Nanobody design against an annelid IRF domain protein

The target was an IRF tryptophan pentad repeat domain-containing protein from Annelida: MLLRPWLELHLETGDVPGLEWVDRSRSMFRILWKHRSKGNWTSLHGAVFVEWAKNTGRYSDNMDSRPNYAHLKTRLRCAINKAPDIEEVESLTNMRAYEPFKVYKFLPKPG

The starting binder was a nanobody (VHH): QVQLAESGGGLVQPGGSLRLSCSASGGTEDFAAMGWYRQAPGKQRELVASIFEYPRITTNYADSVKGRFTISRDNVEKRVYLEMNNLKPEDTAVYYCNAVSSRGKYWGQGTQVTVSS

The site spanned strands and loops of the target. It offered a nonpolar patch of Val22, Met28, Leu92 and Phe101, the charged residues Glu20 and Arg30, and a polar loop from Asp23 to Ser25. Numbering is sequential along each chain and follows no antibody scheme. All structures and outcomes were computed, and none was checked by experiment.

The first design changed tyrosine 54 to phenylalanine in CDR2, and the predicted interaction was undisturbed. Either ring lay along target Trp21 to Arg24, suggesting that the hydroxyl added little. Binder Ser102 also reached target Met28, but the starting design remained the baseline.

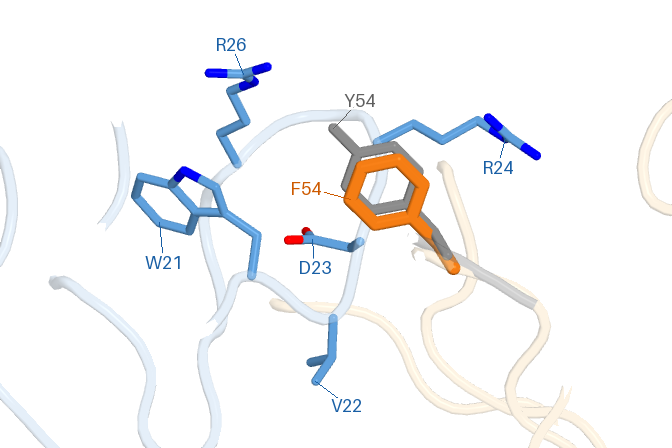
Tyrosine 54 to phenylalanine beside target Trp21 to Arg24, with the old side chain gray, the new one orange and target residues blue. These views use one predicted model apiece and draw its polar contacts as dashes; the description keeps to bonds found in a majority of the models.

With lysine 105 to glutamate in the binder's CDR3, modelled engagement intensified, and this design became the baseline. Lysine had only rested against target Ser91, whereas glutamate, a good acceptor, formed a hydrogen bond to it. That apparently outweighed the loss of a bond between binder Asp30 and the backbone of target Ser25.

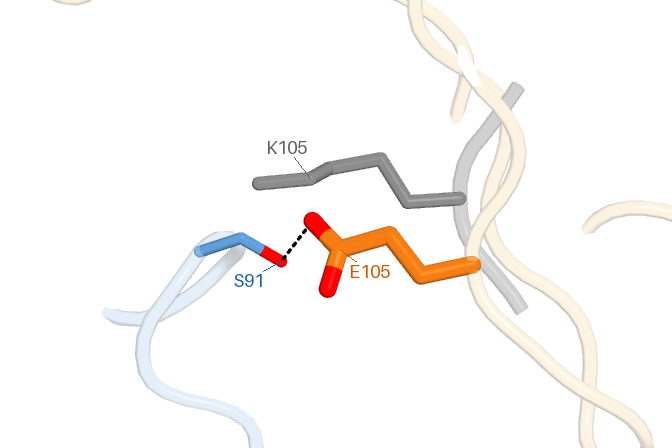
Lysine 105 to glutamate beside target Ser91.

When tyrosine 54 to phenylalanine was repeated on the new baseline, predicted affinity was neither gained nor lost. The ring again kept the same target neighbours, and the edit was set aside.

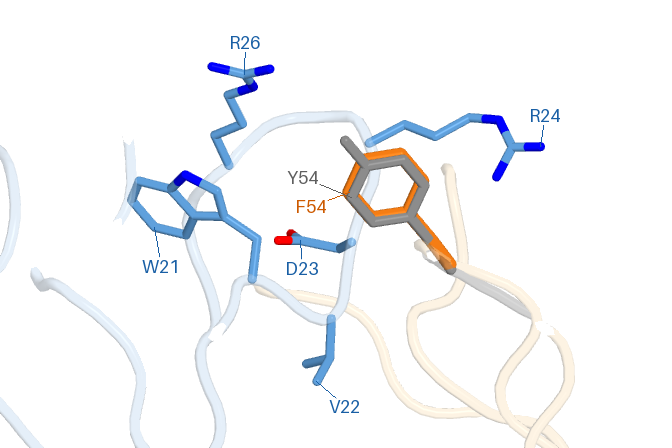
Tyrosine 54 to phenylalanine beside target Trp21 to Arg24 and Arg26.

Changing valine 100 to proline in CDR3 lowered predicted binding, so valine stayed. Proline kept the contact with target Leu92 and added target Val89, while binder Tyr37 reached target Ser91. These gains did not explain the decline, though proline may have strained the backbone.

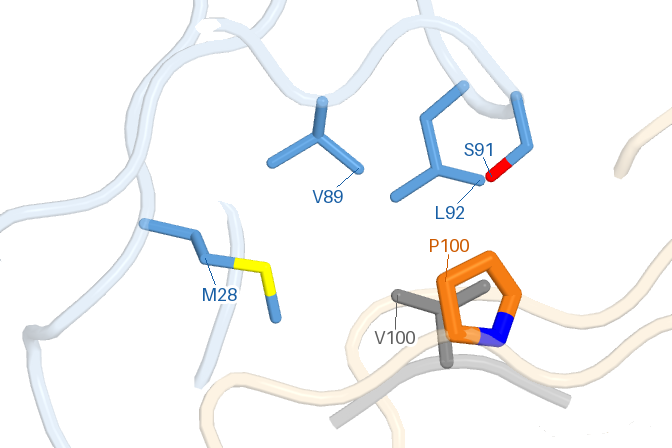
Valine 100 to proline near target Val89, Ser91 and Leu92.

A design combining glutamate 53 to isoleucine, tyrosine 54 to phenylalanine and threonine 58 to aspartate was predicted to enhance affinity, and all three CDR2 edits entered the baseline. Position 53 had no steady target contact before or after, and position 54 kept its neighbours. Thr58 had only grazed target Arg30, whereas Asp58 formed a salt bridge with it. Binder Asp30 also gained hydrogen bonds to target Ser25, and the binder's Ser102 bonded through backbone to target Lys105. The salt bridge was a plausible contributor, but the combined edits left the credit unassigned.

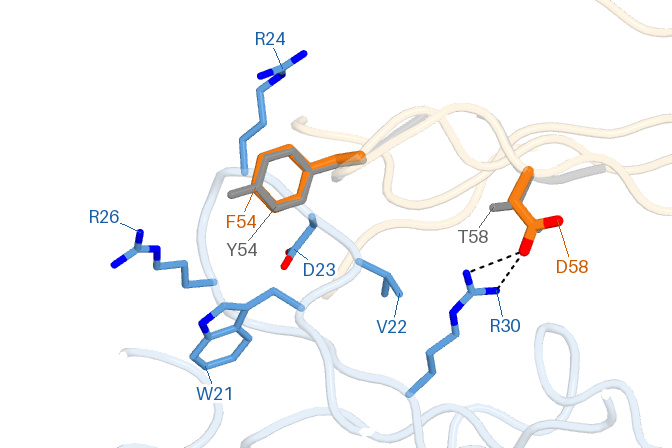
Tyrosine 54 to phenylalanine and threonine 58 to aspartate near target Trp21 to Arg24 and Arg30.

Aspartate 58 to glycine amounted to a downgrade in predicted binding and was discarded. Without a side chain, the position lost its hold on target Arg30, and binder Asp30 lost a hydrogen bond to target Ser25. Glycine's flexibility may have added to the cost.

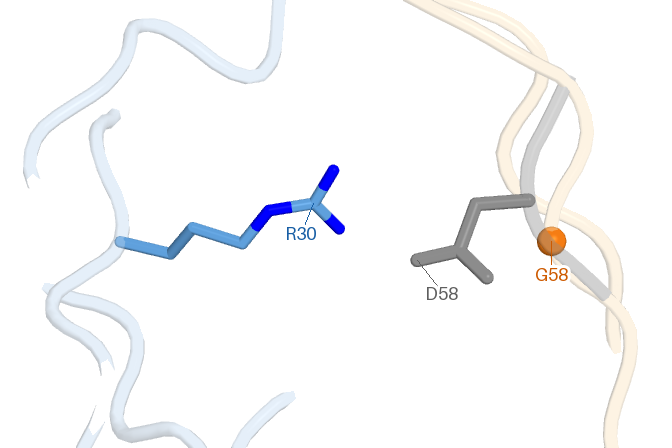
Aspartate 58 to glycine beside target Arg30.

After glutamate 105 to aspartate, the computed interaction was essentially undisturbed, and the baseline kept glutamate. Both carboxylates hydrogen-bonded to target Ser91, so their reach seemed to matter little.

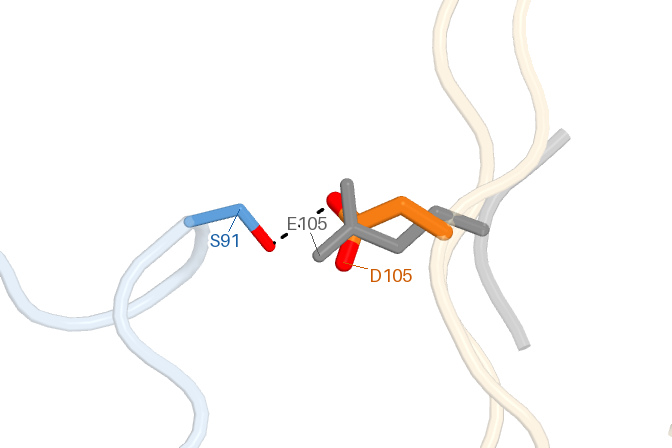
Glutamate 105 to aspartate beside target Ser91.

With aspartate 30 to methionine in CDR1, modelled engagement faded, and aspartate was retained. Despite lying near the like charge of target Asp23, it had nestled against target Arg24 and Ser25 and hydrogen-bonded to both. Methionine merely brushed Arg24. Packing shifted elsewhere, and the bond between binder Ser102 and target Lys105 disappeared. A long nonpolar side chain probably suited this polar loop poorly.

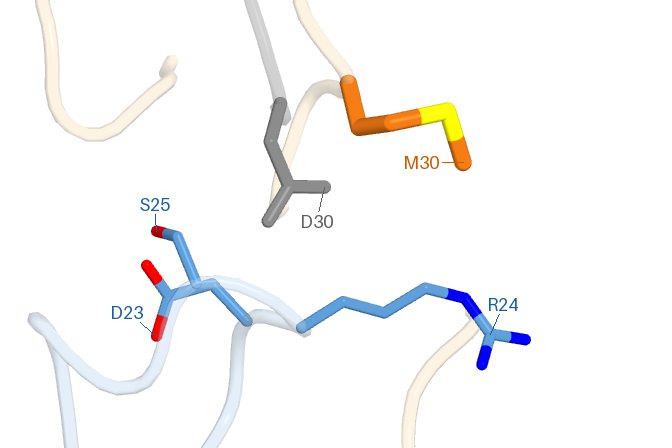
Aspartate 30 to methionine beside target Asp23, Arg24 and Ser25.

As a result of alanine 33 to arginine, phenylalanine 52 to serine and serine 101 to isoleucine, one in each CDR, much predicted affinity was lost, and the baseline stood. Binder Ala33 had touched target Leu92, Phe52 had covered target Val22, Leu92 and Phe101, and Ser101 had skimmed target Met28. The design could not be placed reliably, so its new contacts were unknown. Crowding a charge onto the nonpolar patch while removing a ring may have hurt, but no single edit could be blamed.

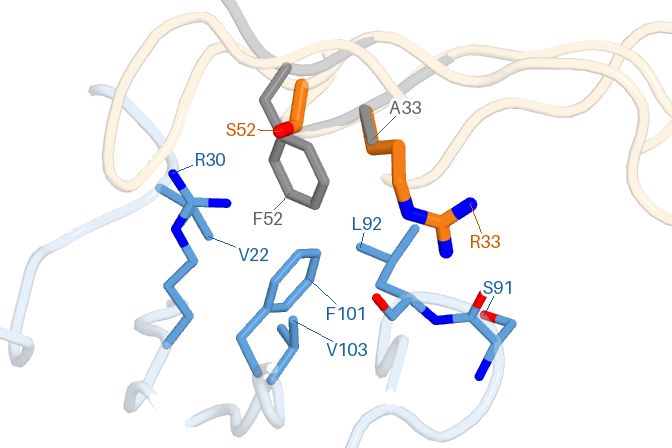
Phenylalanine 52 to serine and alanine 33 to arginine, laid onto the baseline's pose near target Val22, Leu92 and Phe101.

Changing valine 100 to isoleucine left predicted binding intact, and valine stayed. Both branched side chains leaned on target Leu92, and the extra carbon found no new partner.

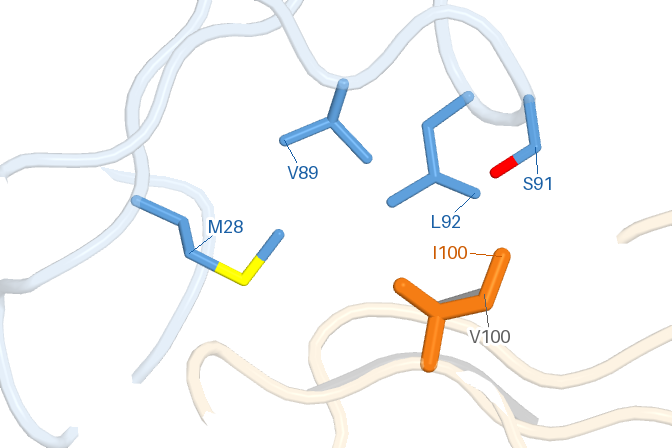
Valine 100 to isoleucine near target Met28, Val89 and Leu92.

A design with arginine 56 to glutamate in CDR2, plus valine 100 to leucine and serine 101 to threonine in CDR3, was predicted to lower affinity sharply and was dropped. It gave no dependable binding geometry. In the baseline, Arg56 formed a salt bridge with target Glu20 while lying near target Arg30, and Val100 and Ser101 sat by target Leu92 and Met28. Reversing the charge could have repelled Glu20, although the CDR3 edits might also have been responsible.

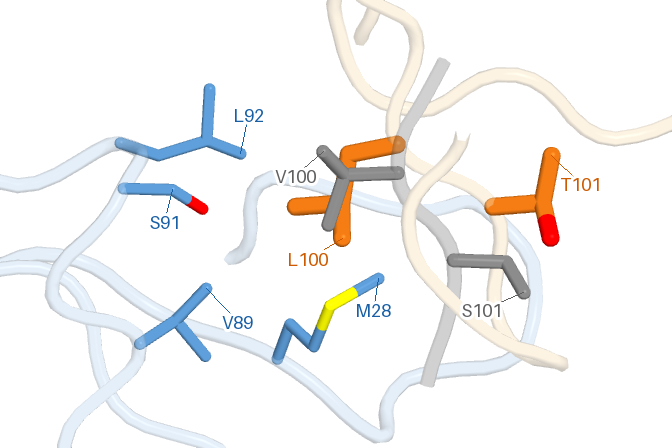
Valine 100 to leucine and serine 101 to threonine near target Met28, Val89 and Leu92.

Alanine 32 to proline in CDR1 was a downgrade in computed binding and was not kept. The residue still met target Met28 but traded target Val22 for Asp23, a poorer match for a nonpolar ring. Binder Asp30 also lost its packing and hydrogen bond with target Arg24, suggesting that proline had displaced the loop.

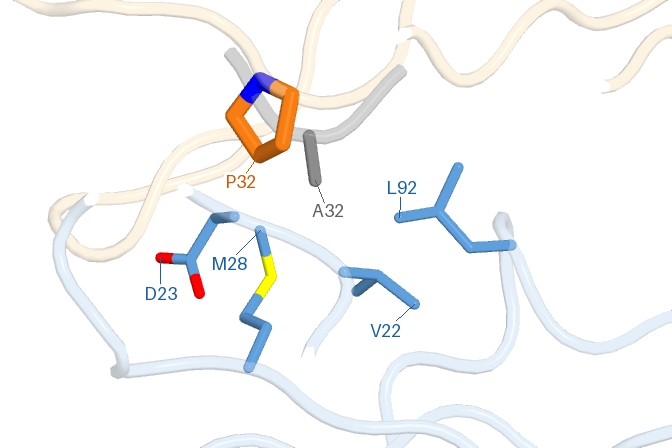
Alanine 32 to proline near target Val22, Asp23 and Met28.

Due to proline 55 to threonine in CDR2, the predicted interaction was reinforced, giving a new baseline. Proline had made only glancing contact with target Glu20 and Trp21, whereas threonine settled against target Val22, a reasonable partner for its methyl group. Binder Asp30 lost its bonds to the backbone of target Arg24 and Ser25 but also escaped the like charge of Asp23. Better packing, reduced repulsion or both may have accounted for the gain.

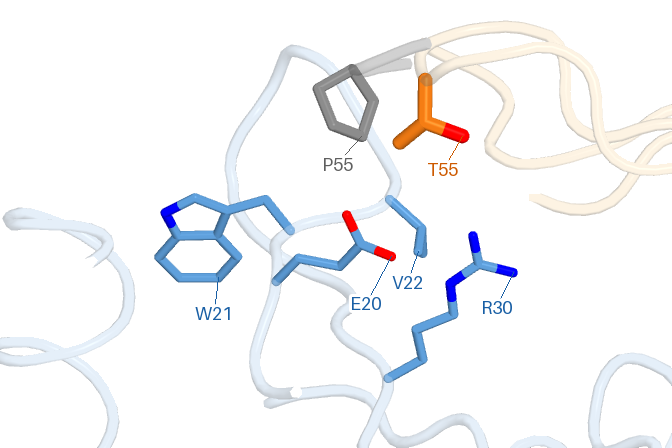
Proline 55 to threonine near target Glu20, Trp21 and Val22.

With aspartate 58 to leucine, modelled engagement remained steady, and the baseline kept aspartate. Leucine replaced the salt bridge with packing against target Arg30, and binder Phe52 reached target Val103. Set beside the glycine result, this suggested that solid contact with Arg30 mattered more than charge.

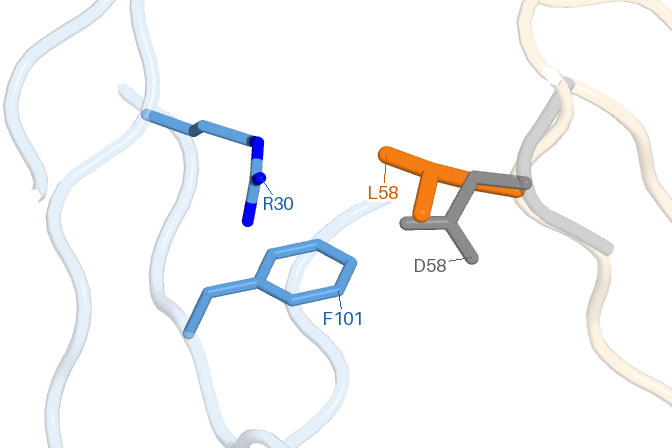
Aspartate 58 to leucine near target Arg30 and Phe101.

On reverting phenylalanine 54 to tyrosine, predicted affinity was neither gained nor lost, so phenylalanine stayed. Both rings lay against target Val22, Asp23 and Arg24, again implying that the hydroxyl was dispensable.

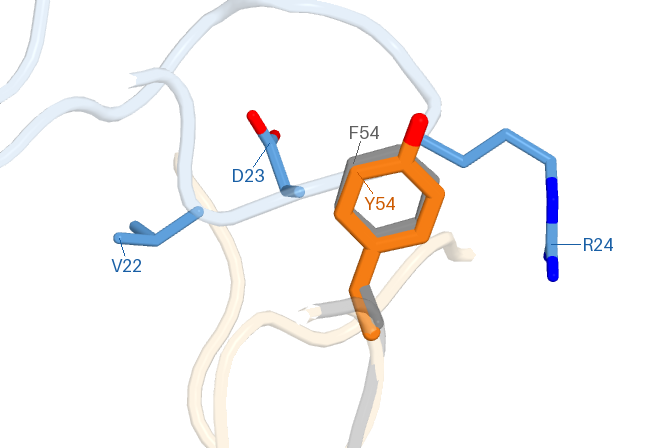
Phenylalanine 54 to tyrosine beside target Val22, Asp23 and Arg24.

Changing phenylalanine 52 to leucine greatly lowered predicted binding, and the edit was rejected. The ring had spanned target Val22, Leu92 and Phe101, but leucine reached only Phe101. Binder Asp30, Asn60 and Ser102 also lost contacts with target Ser25, Asn94 and Lys105, respectively. Nonpolar character alone seemed insufficient without the ring's breadth.

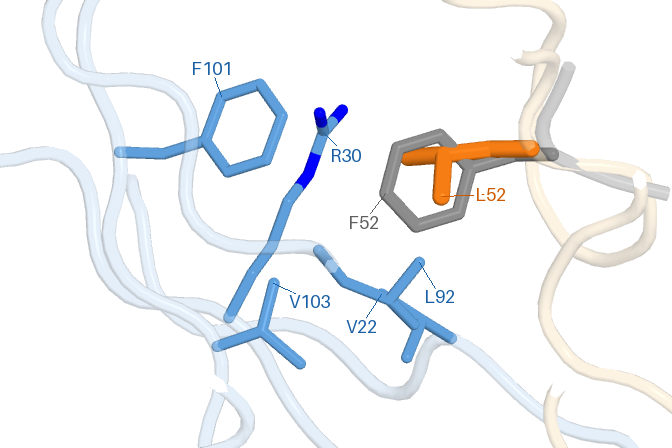
Phenylalanine 52 to leucine near target Val22, Leu92 and Phe101.

The best design carried glutamate 53 to isoleucine, tyrosine 54 to phenylalanine, proline 55 to threonine, threonine 58 to aspartate and lysine 105 to glutamate. It was predicted to bind far better than the start, with a confidently modelled interface.

Its sequence was: QVQLAESGGGLVQPGGSLRLSCSASGGTEDFAAMGWYRQAPGKQRELVASIFIFTRIDTNYADSVKGRFTISRDNVEKRVYLEMNNLKPEDTAVYYCNAVSSRGEYWGQGTQVTVSS

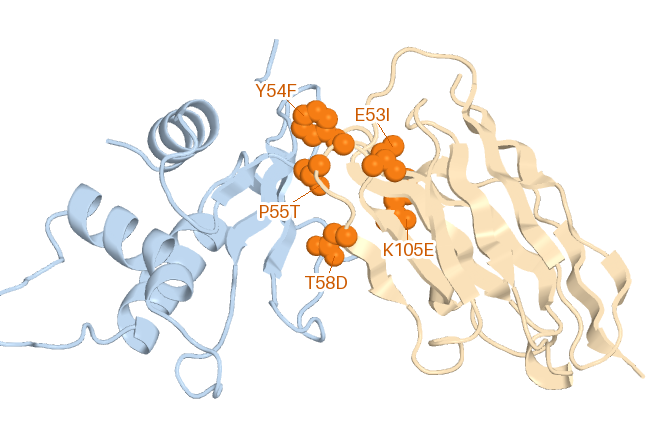
The whole final complex, with the target pale blue, the binder pale orange and side chains that differ from the start as orange spheres.

Overall, the predictions favored a binder that covered the target's nonpolar patch with an aromatic ring at position 52, supported by small residues at 32 and 33 and valine or isoleucine at 100. They accepted phenylalanine or tyrosine at 54 and preferred threonine to proline at 55. Around that core, they favored aspartate over methionine at 30, a carboxylate at 105 for target Ser91, and aspartate or leucine at 58 against target Arg30. The best model also paired binder Arg56, Asp63 and Glu77 with target Glu20, Arg96 and Arg24, though none of these salt bridges was tested alone. The predictions argued against proline at 32 or 100, glycine at 58 and a smaller side chain at 52. Arginine at 33 and glutamate at 56 were suspect, but only on the evidence of combined edits.